User: What surface does this binder cover on its target, a dTTP/UTP pyrophosphatase from Spirochaetales?

Target: MEPIILASSSPRRQDILKLLHIPYQVIMPNIDETVSPSLPAEDVPEIFAREKIAAVVRSLSADREIPWVLAADTVIIFNNKIYGKPSDQEEAAAFLRELSGKTHTVKTVIALYSGKTKTTVVRESVTEVTFKEMSEREIEWYIETGEWHGAAGGYRIQSLASCFIKKIKGTTSGVEGLPISELYDILMSQGYSIIE

Starting minibinder, 84 residues: SNRTTVLPLFEREKGGKKVFPTVYVVLKPDGQYNIHLTIEVLQGDKDKISLPDEKGTKDEKKVEKFVNQLVEKAKKLAEEILKQ

A model of the two together, with the target as the first chain:
């Protein structure tokens, strides 16, 4: 299999490629992504996934064969608000209070650039996650674990936050940020077979 | 699923800073057009992507007007960014 350029530093996205035995190289410019609260939240992941592809492709030498470039972007949406990575533990706790006892949406868009066609195709994963009501002590305990660091919405799926997750409609890999079924479909659709 | 048209506008460079504005025309399944301006700024090894403006409509006849408005805003923002 040809190596894929992964335009992400996410450990969970790398772990998923390793799980699938897909050879990859991380190439990611030092990107700071800023999203205005007034923007349509549902469009953000596609735009940023495509922007990550464009940034990586621009960074490659013009005289080399351009390989496969894979990017993804994940947002947590509740009441038309994007819940990004908390800046400190106070914000992480505030996010958990707002999501407590509610159903929120996690949307991930994956984008695949083909060097042969010089085109980018996308696939979308939408997952609903329902939290049970969390007490202040439960929120404090979760914050003390440190799992909120670097995690959109202030929590990690399939870890200690599982104590508080009542229902998932969708996939856990979609919440982790690289939806496996959609990844398989987009790769196969572009002629990148992982079943050889 | 959305149908997205990607319109890279221009590239400008001044004083080691590069600016890449792009317009995205996102057509939603319900016929809604969301038109987004992105600006990427590259300086050294730092890369920042922002979405400073957008327009929305269900009227296809307004799309070109809105794209042109965002193109003009991109020119102004690029000048401001490169001036700093």
């Amino acid at each position: 299999m040809e190596p894929i350029i992964l335009a992400s530093s996410s450990p969970r996205r790398q772990d998923i490629l390793k799980l699938l035995h897909i050879p990859y190289q991380v190439i990611m410019p030092n990107i700071d992504e800023t999203v205005s609260p007034s923007l349509p939240a549902e469009d953000v992941p596609e735009i940023f996934a495509r922007e990550k592809i464009a940034a990586v492709v621009r960074s490659l030498s013009a005289d080399r064969e351009i390989p496969w470039v894979l990017a993804a972007d994940t947002v947590i949406i509740f009441n038309n608000k994007i819940y990004g990575k908390p800046s400190d533990q106070e914000e992480a706790a505030a996010f958990l209070r707002e999501l407590s006892g509610k159903t929120h949406t996690v949307k991930t868009v994956i984008a695949l650039y083909s060097g042969k066609t010089k085109t980018t195709v996308v696939r979308e994963s939408v997952t609903e996650v329902t939290f049970k009501e969390m007490s202040e002590r439960e929120i404090e305990w979760y914050i003390e674990t440190g799992e909120w660091h670097g995690a959109a919405g202030g929590y990690r799926i399939q870890s200690l936050a599982s104590c508080f997750i009542k229902k998932i409609k969708g996939t856990t890999s979609g919440v982790e940020g690289l939806p496996i079924s959609e990844l398989y479909d987009i790769l196969m659709s572009q002629g990148y077979s992982i079943i050889e | 699923s959305n149908r997205t048209t990607v319109l890279p506008l221009f590239e400008r460079e001044k004083g080691g800073k590069k600016v890449f504005p792009t317009v995205y025309v996102v057509l939603k399944p319900d016929g809604q057009y969301n038109i987004h301006l992105t600006i990427e700024v590259l300086q050294g090894d730092k890369d920042k992507i922002s979405l400073p403006d957008e327009k929305g409509t269900k009227d296809e006849k307004k799309v070109e007007k809105f794209v042109n408005q965002l193109v003009e805003k991109a020119k102004k923002l690029a000048e401001e960014i490169l001036k700093q």

Advisor: The binder's strands cover a helix, a neighbouring strand and the loop between them. The target's helix presents acidic Glu42, Asp43, Glu46 and Glu51, hydrophobic Ile47 and Phe48, and basic Arg50 and Arg58. Its strand, Ile31 to Val35, pairs with the binder's fifth strand. All structures and binding outcomes here are computed, not measured. Each mutant is made from and compared with the incumbent, the best design so far.

User: How does glutamate in place of the binder's Lys28 affect binding?

Advisor: Negatively, by a large predicted margin. Lys28, on the third strand, forms salt bridges with the target's Glu42 and Asp43. The mutant has no reliable bound pose, probably because it sets an acid against those acids.

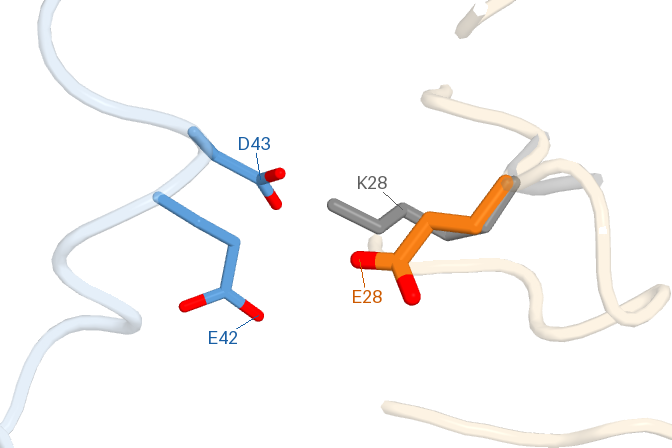
Glutamate in place of Lys28, overlaid on the incumbent's pose near target Glu42 and Asp43, with the old side chain gray, the new orange and target residues blue. These views use one predicted model apiece and draw its polar contacts as dashes; some don't hold up in repeat predictions, and the text doesn't count them.

User: True or false: aspartate in place of Phe20 weakens the binder.

Advisor: True, predicted binding is far weaker. Phe20, also on the third strand, rests against the target's Arg58. Aspartate could in principle pair with arginine, but no convincing complex emerges, suggesting that charge cannot replace the ring's broad face.

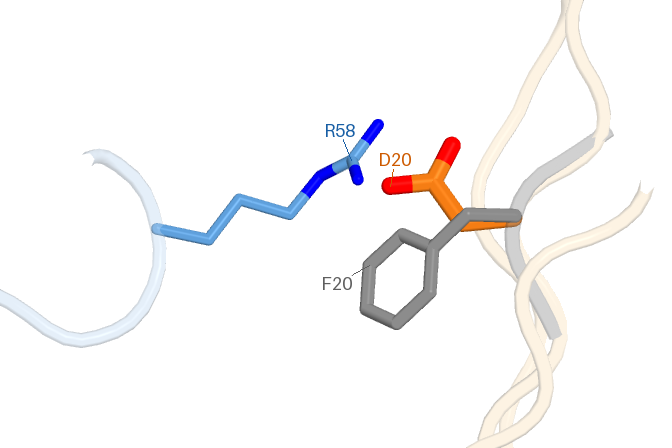
Aspartate in place of Phe20, overlaid on the incumbent's pose beside target Arg58.

User: Is serine in place of Leu51 expected to keep, gain or lose binding?

Advisor: Likely to keep it, leaving the incumbent unchanged. Leu51, on the fifth strand, nestles against the target's Leu39, Ile47 and Phe48. Serine trades that for a backbone hydrogen bond to target Ser36, while binder Ile49 loses its backbone bonds to target Asp32 and Thr34. The contacts don't explain why this costs so little.

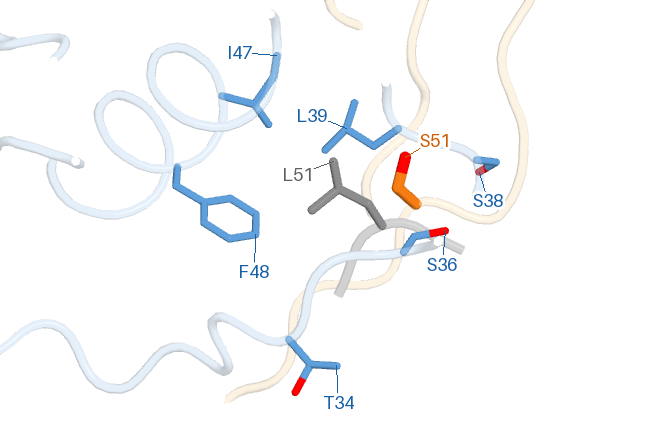
Serine in place of Leu51, near target Ser36, Leu39, Ile47 and Phe48.

User: Aspartate in place of Tyr24: keep or toss?

Advisor: Toss; modelled binding worsens greatly. From the third strand, Tyr24 lies against the target's Ile47, Arg50 and Glu51, and hydrogen-bonds to that glutamate. The mutant cannot be placed with confidence, plausibly because aspartate removes the packing surface and brings negative charge toward Glu51.

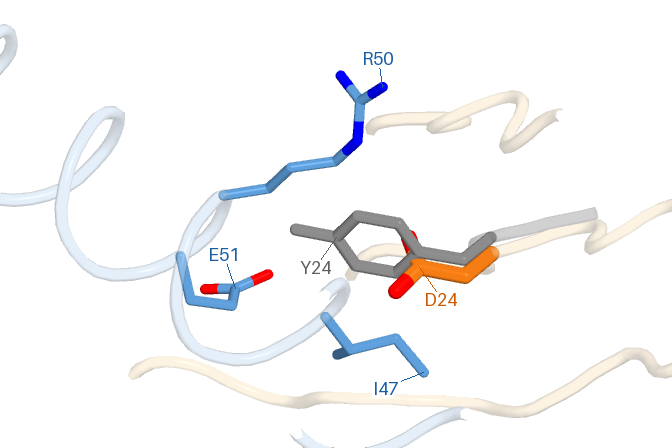
Aspartate in place of Tyr24, overlaid on the incumbent's pose near target Ile47, Arg50 and Glu51.

User: What's the effect of asparagine in place of Phe20?

Advisor: Negative, and strongly so in the prediction. The ring that meets the target's Arg58 is gone, and no dependable pose remains. Since asparagine is neutral, aspartate's charge is unlikely to be the whole problem at this position.

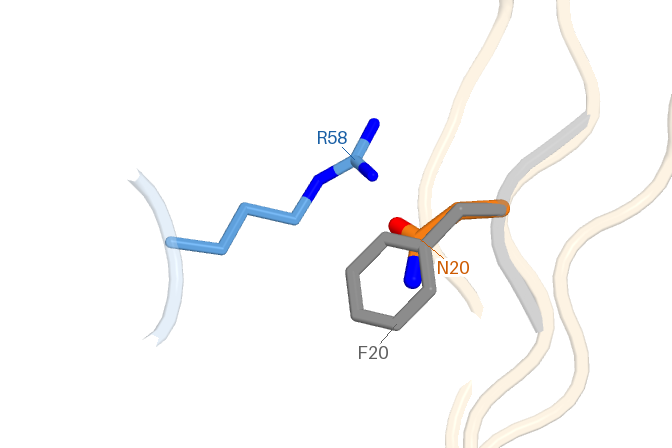
Asparagine in place of Phe20, overlaid on the incumbent's pose beside target Arg58.

User: True or false: glutamate in place of Thr4 makes a weaker binder.

Advisor: True, it is predicted to be much weaker. Thr4, on the first strand, touches and hydrogen-bonds to the target's Glu46. A longer, negative side chain would probably repel that partner, and the mutant's placement is uncertain.

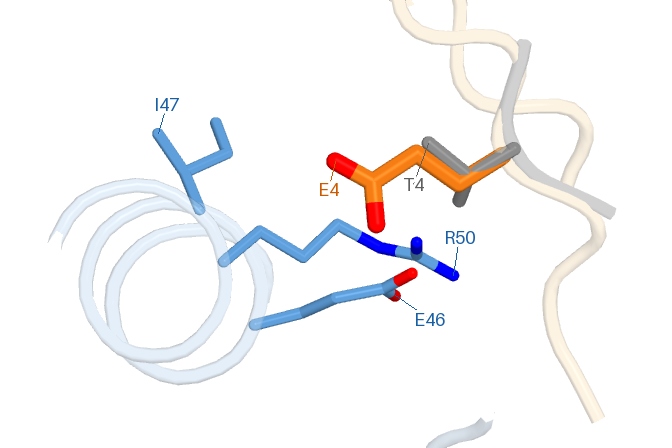
Glutamate in place of Thr4, overlaid on the incumbent's pose near target Glu46, Ile47 and Arg50.

User: Should I expect phenylalanine in place of Asn34 to keep, gain or lose binding?

Advisor: Expect a large loss. Asn34, on the fourth strand, hydrogen-bonds to the target's Asp43. Phenylalanine cannot make that bond and puts nonpolar bulk beside an acidic patch, which may be why no trustworthy pose appears.

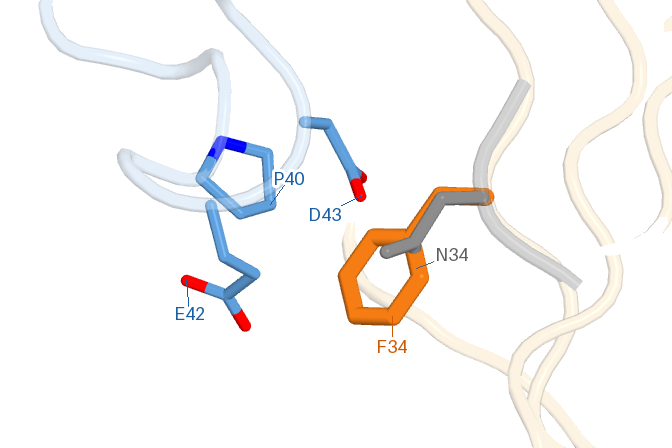
Phenylalanine in place of Asn34, near target Pro40, Glu42 and Asp43.

User: Glutamine in place of Phe20: keep or toss, binding-wise?

Advisor: Toss; computed binding falls sharply, again without a credible complex. Glutamine reaches farther than asparagine, but a longer amide apparently cannot reproduce the ring's fit against the target's Arg58.

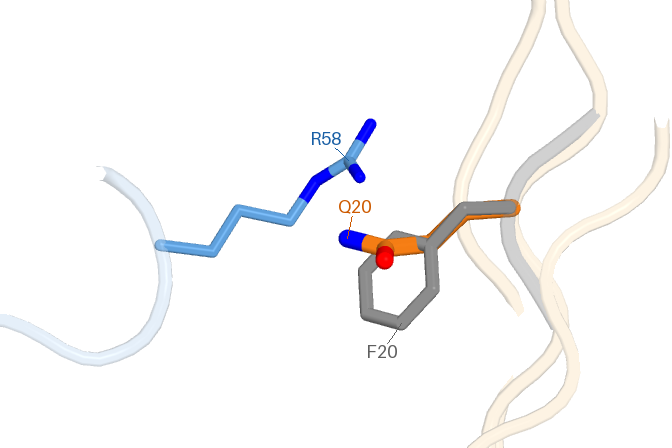
Glutamine in place of Phe20, overlaid on the incumbent's pose beside target Arg58.

User: A verdict on the effect of serine in place of Asp45?

Advisor: Negative, as modelled. Either residue in this binder loop only grazes the target's Asn30. Nearby, however, binder Asp47 loses its packing against target Ile31, and both it and binder Ile49 lose backbone bonds to target Asp32. The swap may act indirectly by loosening the strand pairing.

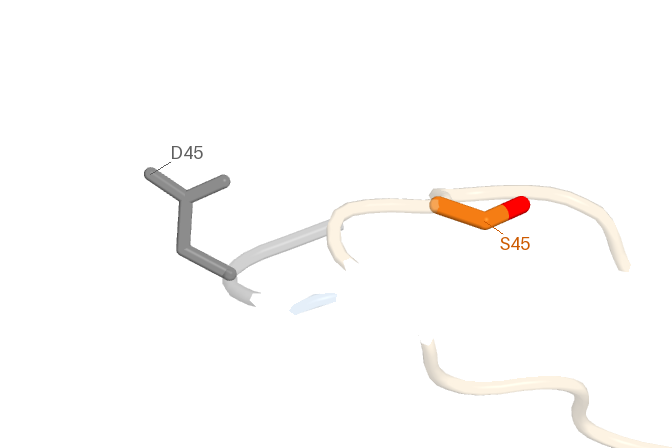
Serine in place of Asp45, with the old binder overlaid on the new pose and no target residue close enough to draw.

User: True or false: phenylalanine in place of Lys28 weakens binding.

Advisor: True, the predicted drop is large. A ring cannot form lysine's salt bridges to the target's Glu42 and Asp43, and the mutant has no reliable pose. Together with the glutamate swap, this suggests that positive charge matters here. The starting design is still the incumbent.

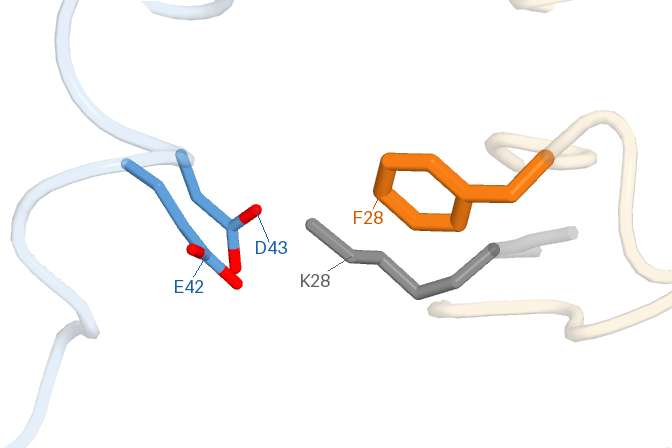
Phenylalanine in place of Lys28, near target Glu42 and Asp43.

User: With leucine in place of Asp47, is the mutant expected to keep, gain or lose binding?

Advisor: It is expected to gain a great deal, and becomes the incumbent. On the fifth strand, Asp47 makes backbone hydrogen bonds with the target's Asn30 and Asp32 and leans on its Ile31. Leucine preserves these and also reaches target Pro29, while binder Glu40 gains packing against target Glu51. A nonpolar side chain probably suits proline and isoleucine better than a carboxylate, which is costly to shield from water.

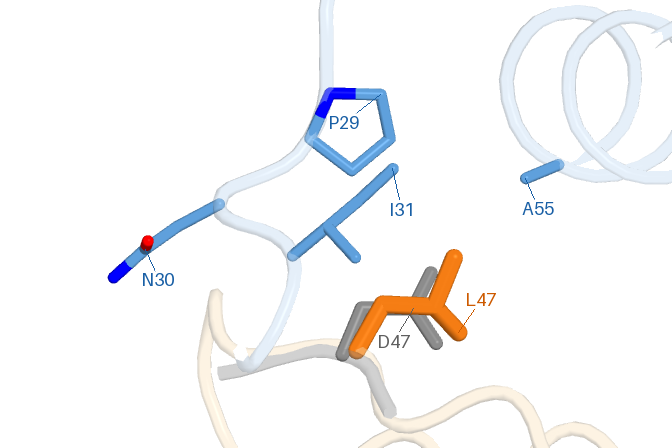
Leucine in place of Asp47, near target Pro29, Asn30, Ile31 and Ala55.

User: Histidine in place of Phe20: keep or toss?

Advisor: Toss; predicted binding is far below the new incumbent's. Histidine still lies against the target's Arg58, though binder Glu40 loses its packing on target Glu51. The contacts hardly explain so large a drop, but all the replacements tried here are more polar than phenylalanine, so a hydrophobic ring may be what counts.

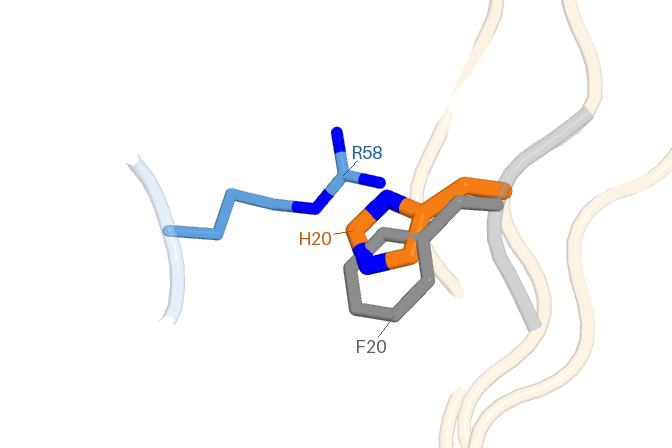
Histidine in place of Phe20, beside target Arg58.

User: What's the effect of arginine in place of His36?

Advisor: Negative, with a large computed loss. His36, on the fourth strand, fits against the target's Pro40, Asp43 and Ile47 and hydrogen-bonds to Asp43. Arginine forms a salt bridge with that aspartate and touches target Leu39, but leaves Pro40 and Ile47. Binder Lys28 also loses its bridge to target Glu42, and binder Asn34 its bond to Asp43. The longer side chain seems to disrupt more than it adds.

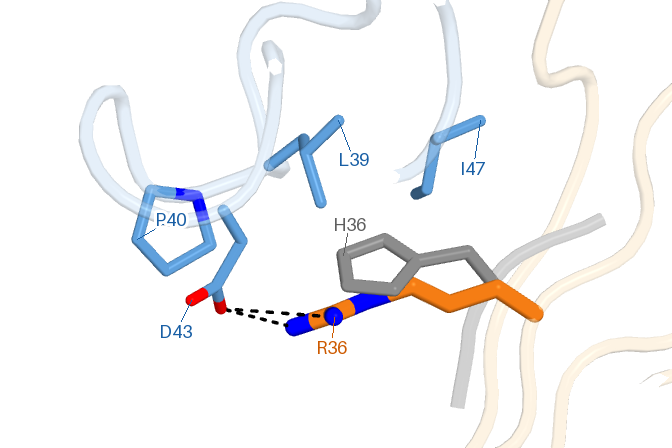
Arginine in place of His36, near target Leu39, Pro40, Asp43 and Ile47.

User: True or false: phenylalanine in place of Leu51 gives a weaker binder.

Advisor: False; predicted binding barely shifts, and the incumbent stays. Its Leu51 contacts the target's Ile47 and Phe48. The ring adds target Thr34 and Leu39, but binder Leu47 loses touch with target Pro29, so the changes may cancel.

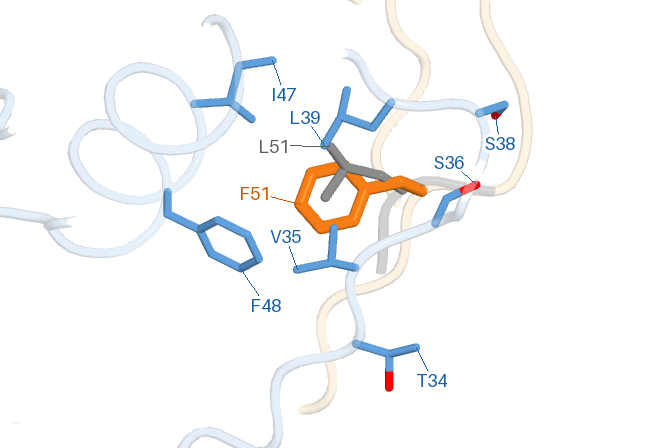
Phenylalanine in place of Leu51, near target Thr34, Leu39, Ile47 and Phe48.

User: Is isoleucine's neighbour on that strand different: would phenylalanine in place of Ile49 keep, gain or lose binding?

Advisor: It is predicted to lose binding. In the incumbent, Ile49 sits against the target's Ile31, Phe48 and Glu51. Phenylalanine gives up the Ile31 contact, despite gaining backbone bonds to target Asp32 and Thr34. Branched isoleucine may fit better between the target's strand and helix.

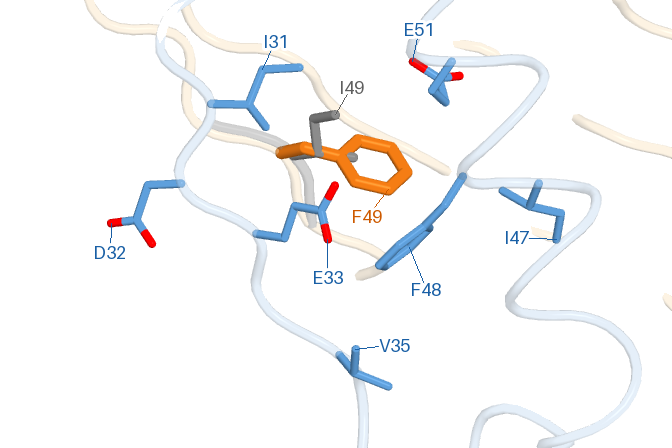
Phenylalanine in place of Ile49, near target Ile31, Asp32, Phe48 and Glu51.

User: Isoleucine in place of Leu51: keep or toss?

Advisor: Either; modelled binding is about the same, so the incumbent retains leucine. Isoleucine holds on to the target's Ile47 and Phe48, adding contact with its Leu39 and backbone bonds with its Thr34 and Ser36. Extra contacts at this position again bring no clear benefit.

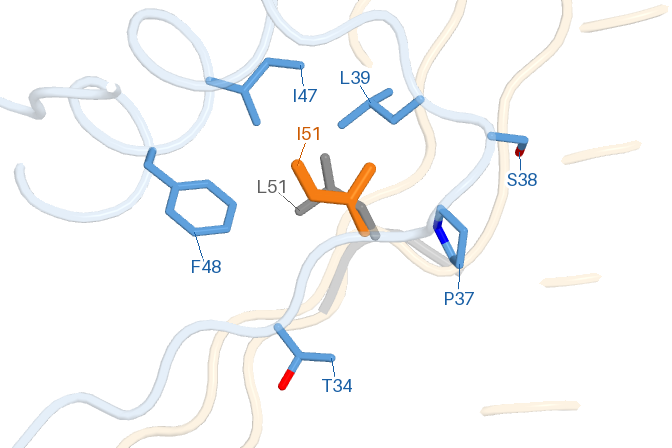
Isoleucine in place of Leu51, near target Thr34, Leu39, Ile47 and Phe48.

User: What's the effect of glycine in place of Lys46?

Advisor: Neutral, by prediction, and the swap is not carried forward. At the start of the fifth strand, both residues merely brush the target's Asn30, so the lysine side chain probably contributes little.

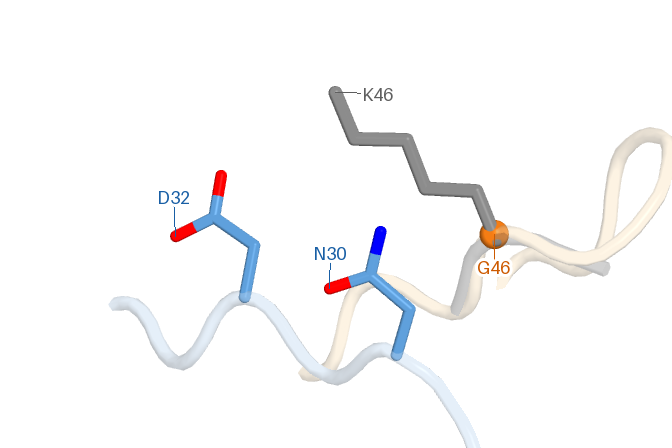
Glycine in place of Lys46, near target Asn30 and Asp32.

User: True or false: glutamine in place of Glu40 weakens the binder.

Advisor: False, it is predicted to bind more strongly and becomes the incumbent. Glu40, on the fourth strand, forms a salt bridge with the target's Arg58 but presses against its like-charged Glu51. Glutamine keeps the packing and hydrogen-bonds to Arg58 and to Glu51's side chain and backbone. Replacing repulsion with hydrogen bonds plausibly outweighs the lost bridge. Binder Leu51 also gains a backbone bond with target Ser36, and binder Glu54 settles against target Pro40.

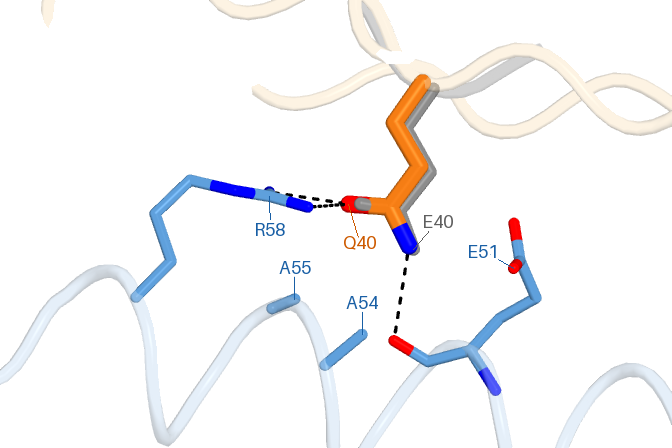
Glutamine in place of Glu40, near target Glu51, Ala54, Ala55 and Arg58.

User: Which design is best overall?

Advisor: The one with leucine in place of Asp47 and glutamine in place of Glu40. Its predicted binding is far better than the start's, and its interface is confidently modelled.

Final sequence: SNRTTVLPLFEREKGGKKVFPTVYVVLKPDGQYNIHLTIQVLQGDKLKISLPDEKGTKDEKKVEKFVNQLVEKAKKLAEEILKQ

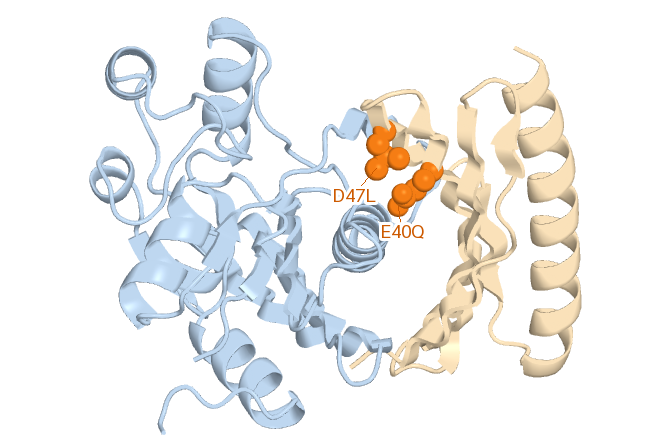
The whole final complex, with the target pale blue, the binder pale orange and the changed side chains, Gln40 and Leu47, as orange spheres.

User: What does this target want from a binder?

Advisor: Along the target's strand, the predictions favor backbone pairing supported by aliphatic side chains, the binder's Leu47 and Ile49. Over the helix they favor aromatic rings: binder Phe20 against target Arg58, and binder Tyr24 across target Ile47, Arg50 and Glu51. The helix's acids are best met by the binder's positive Lys28 and its hydrogen-bonding Thr4, Asn34, His36 and Gln40. Binder position 51 tolerates serine, isoleucine or phenylalanine, and position 46 tolerates glycine.

The predictions argue against acids facing the target's acids, polar replacements for binder Phe20, phenylalanine at binder positions 28, 34 or 49, and arginine at 36. They also favor retaining the binder's loop residue Asp45, which may support the strand pairing despite scarcely meeting the target.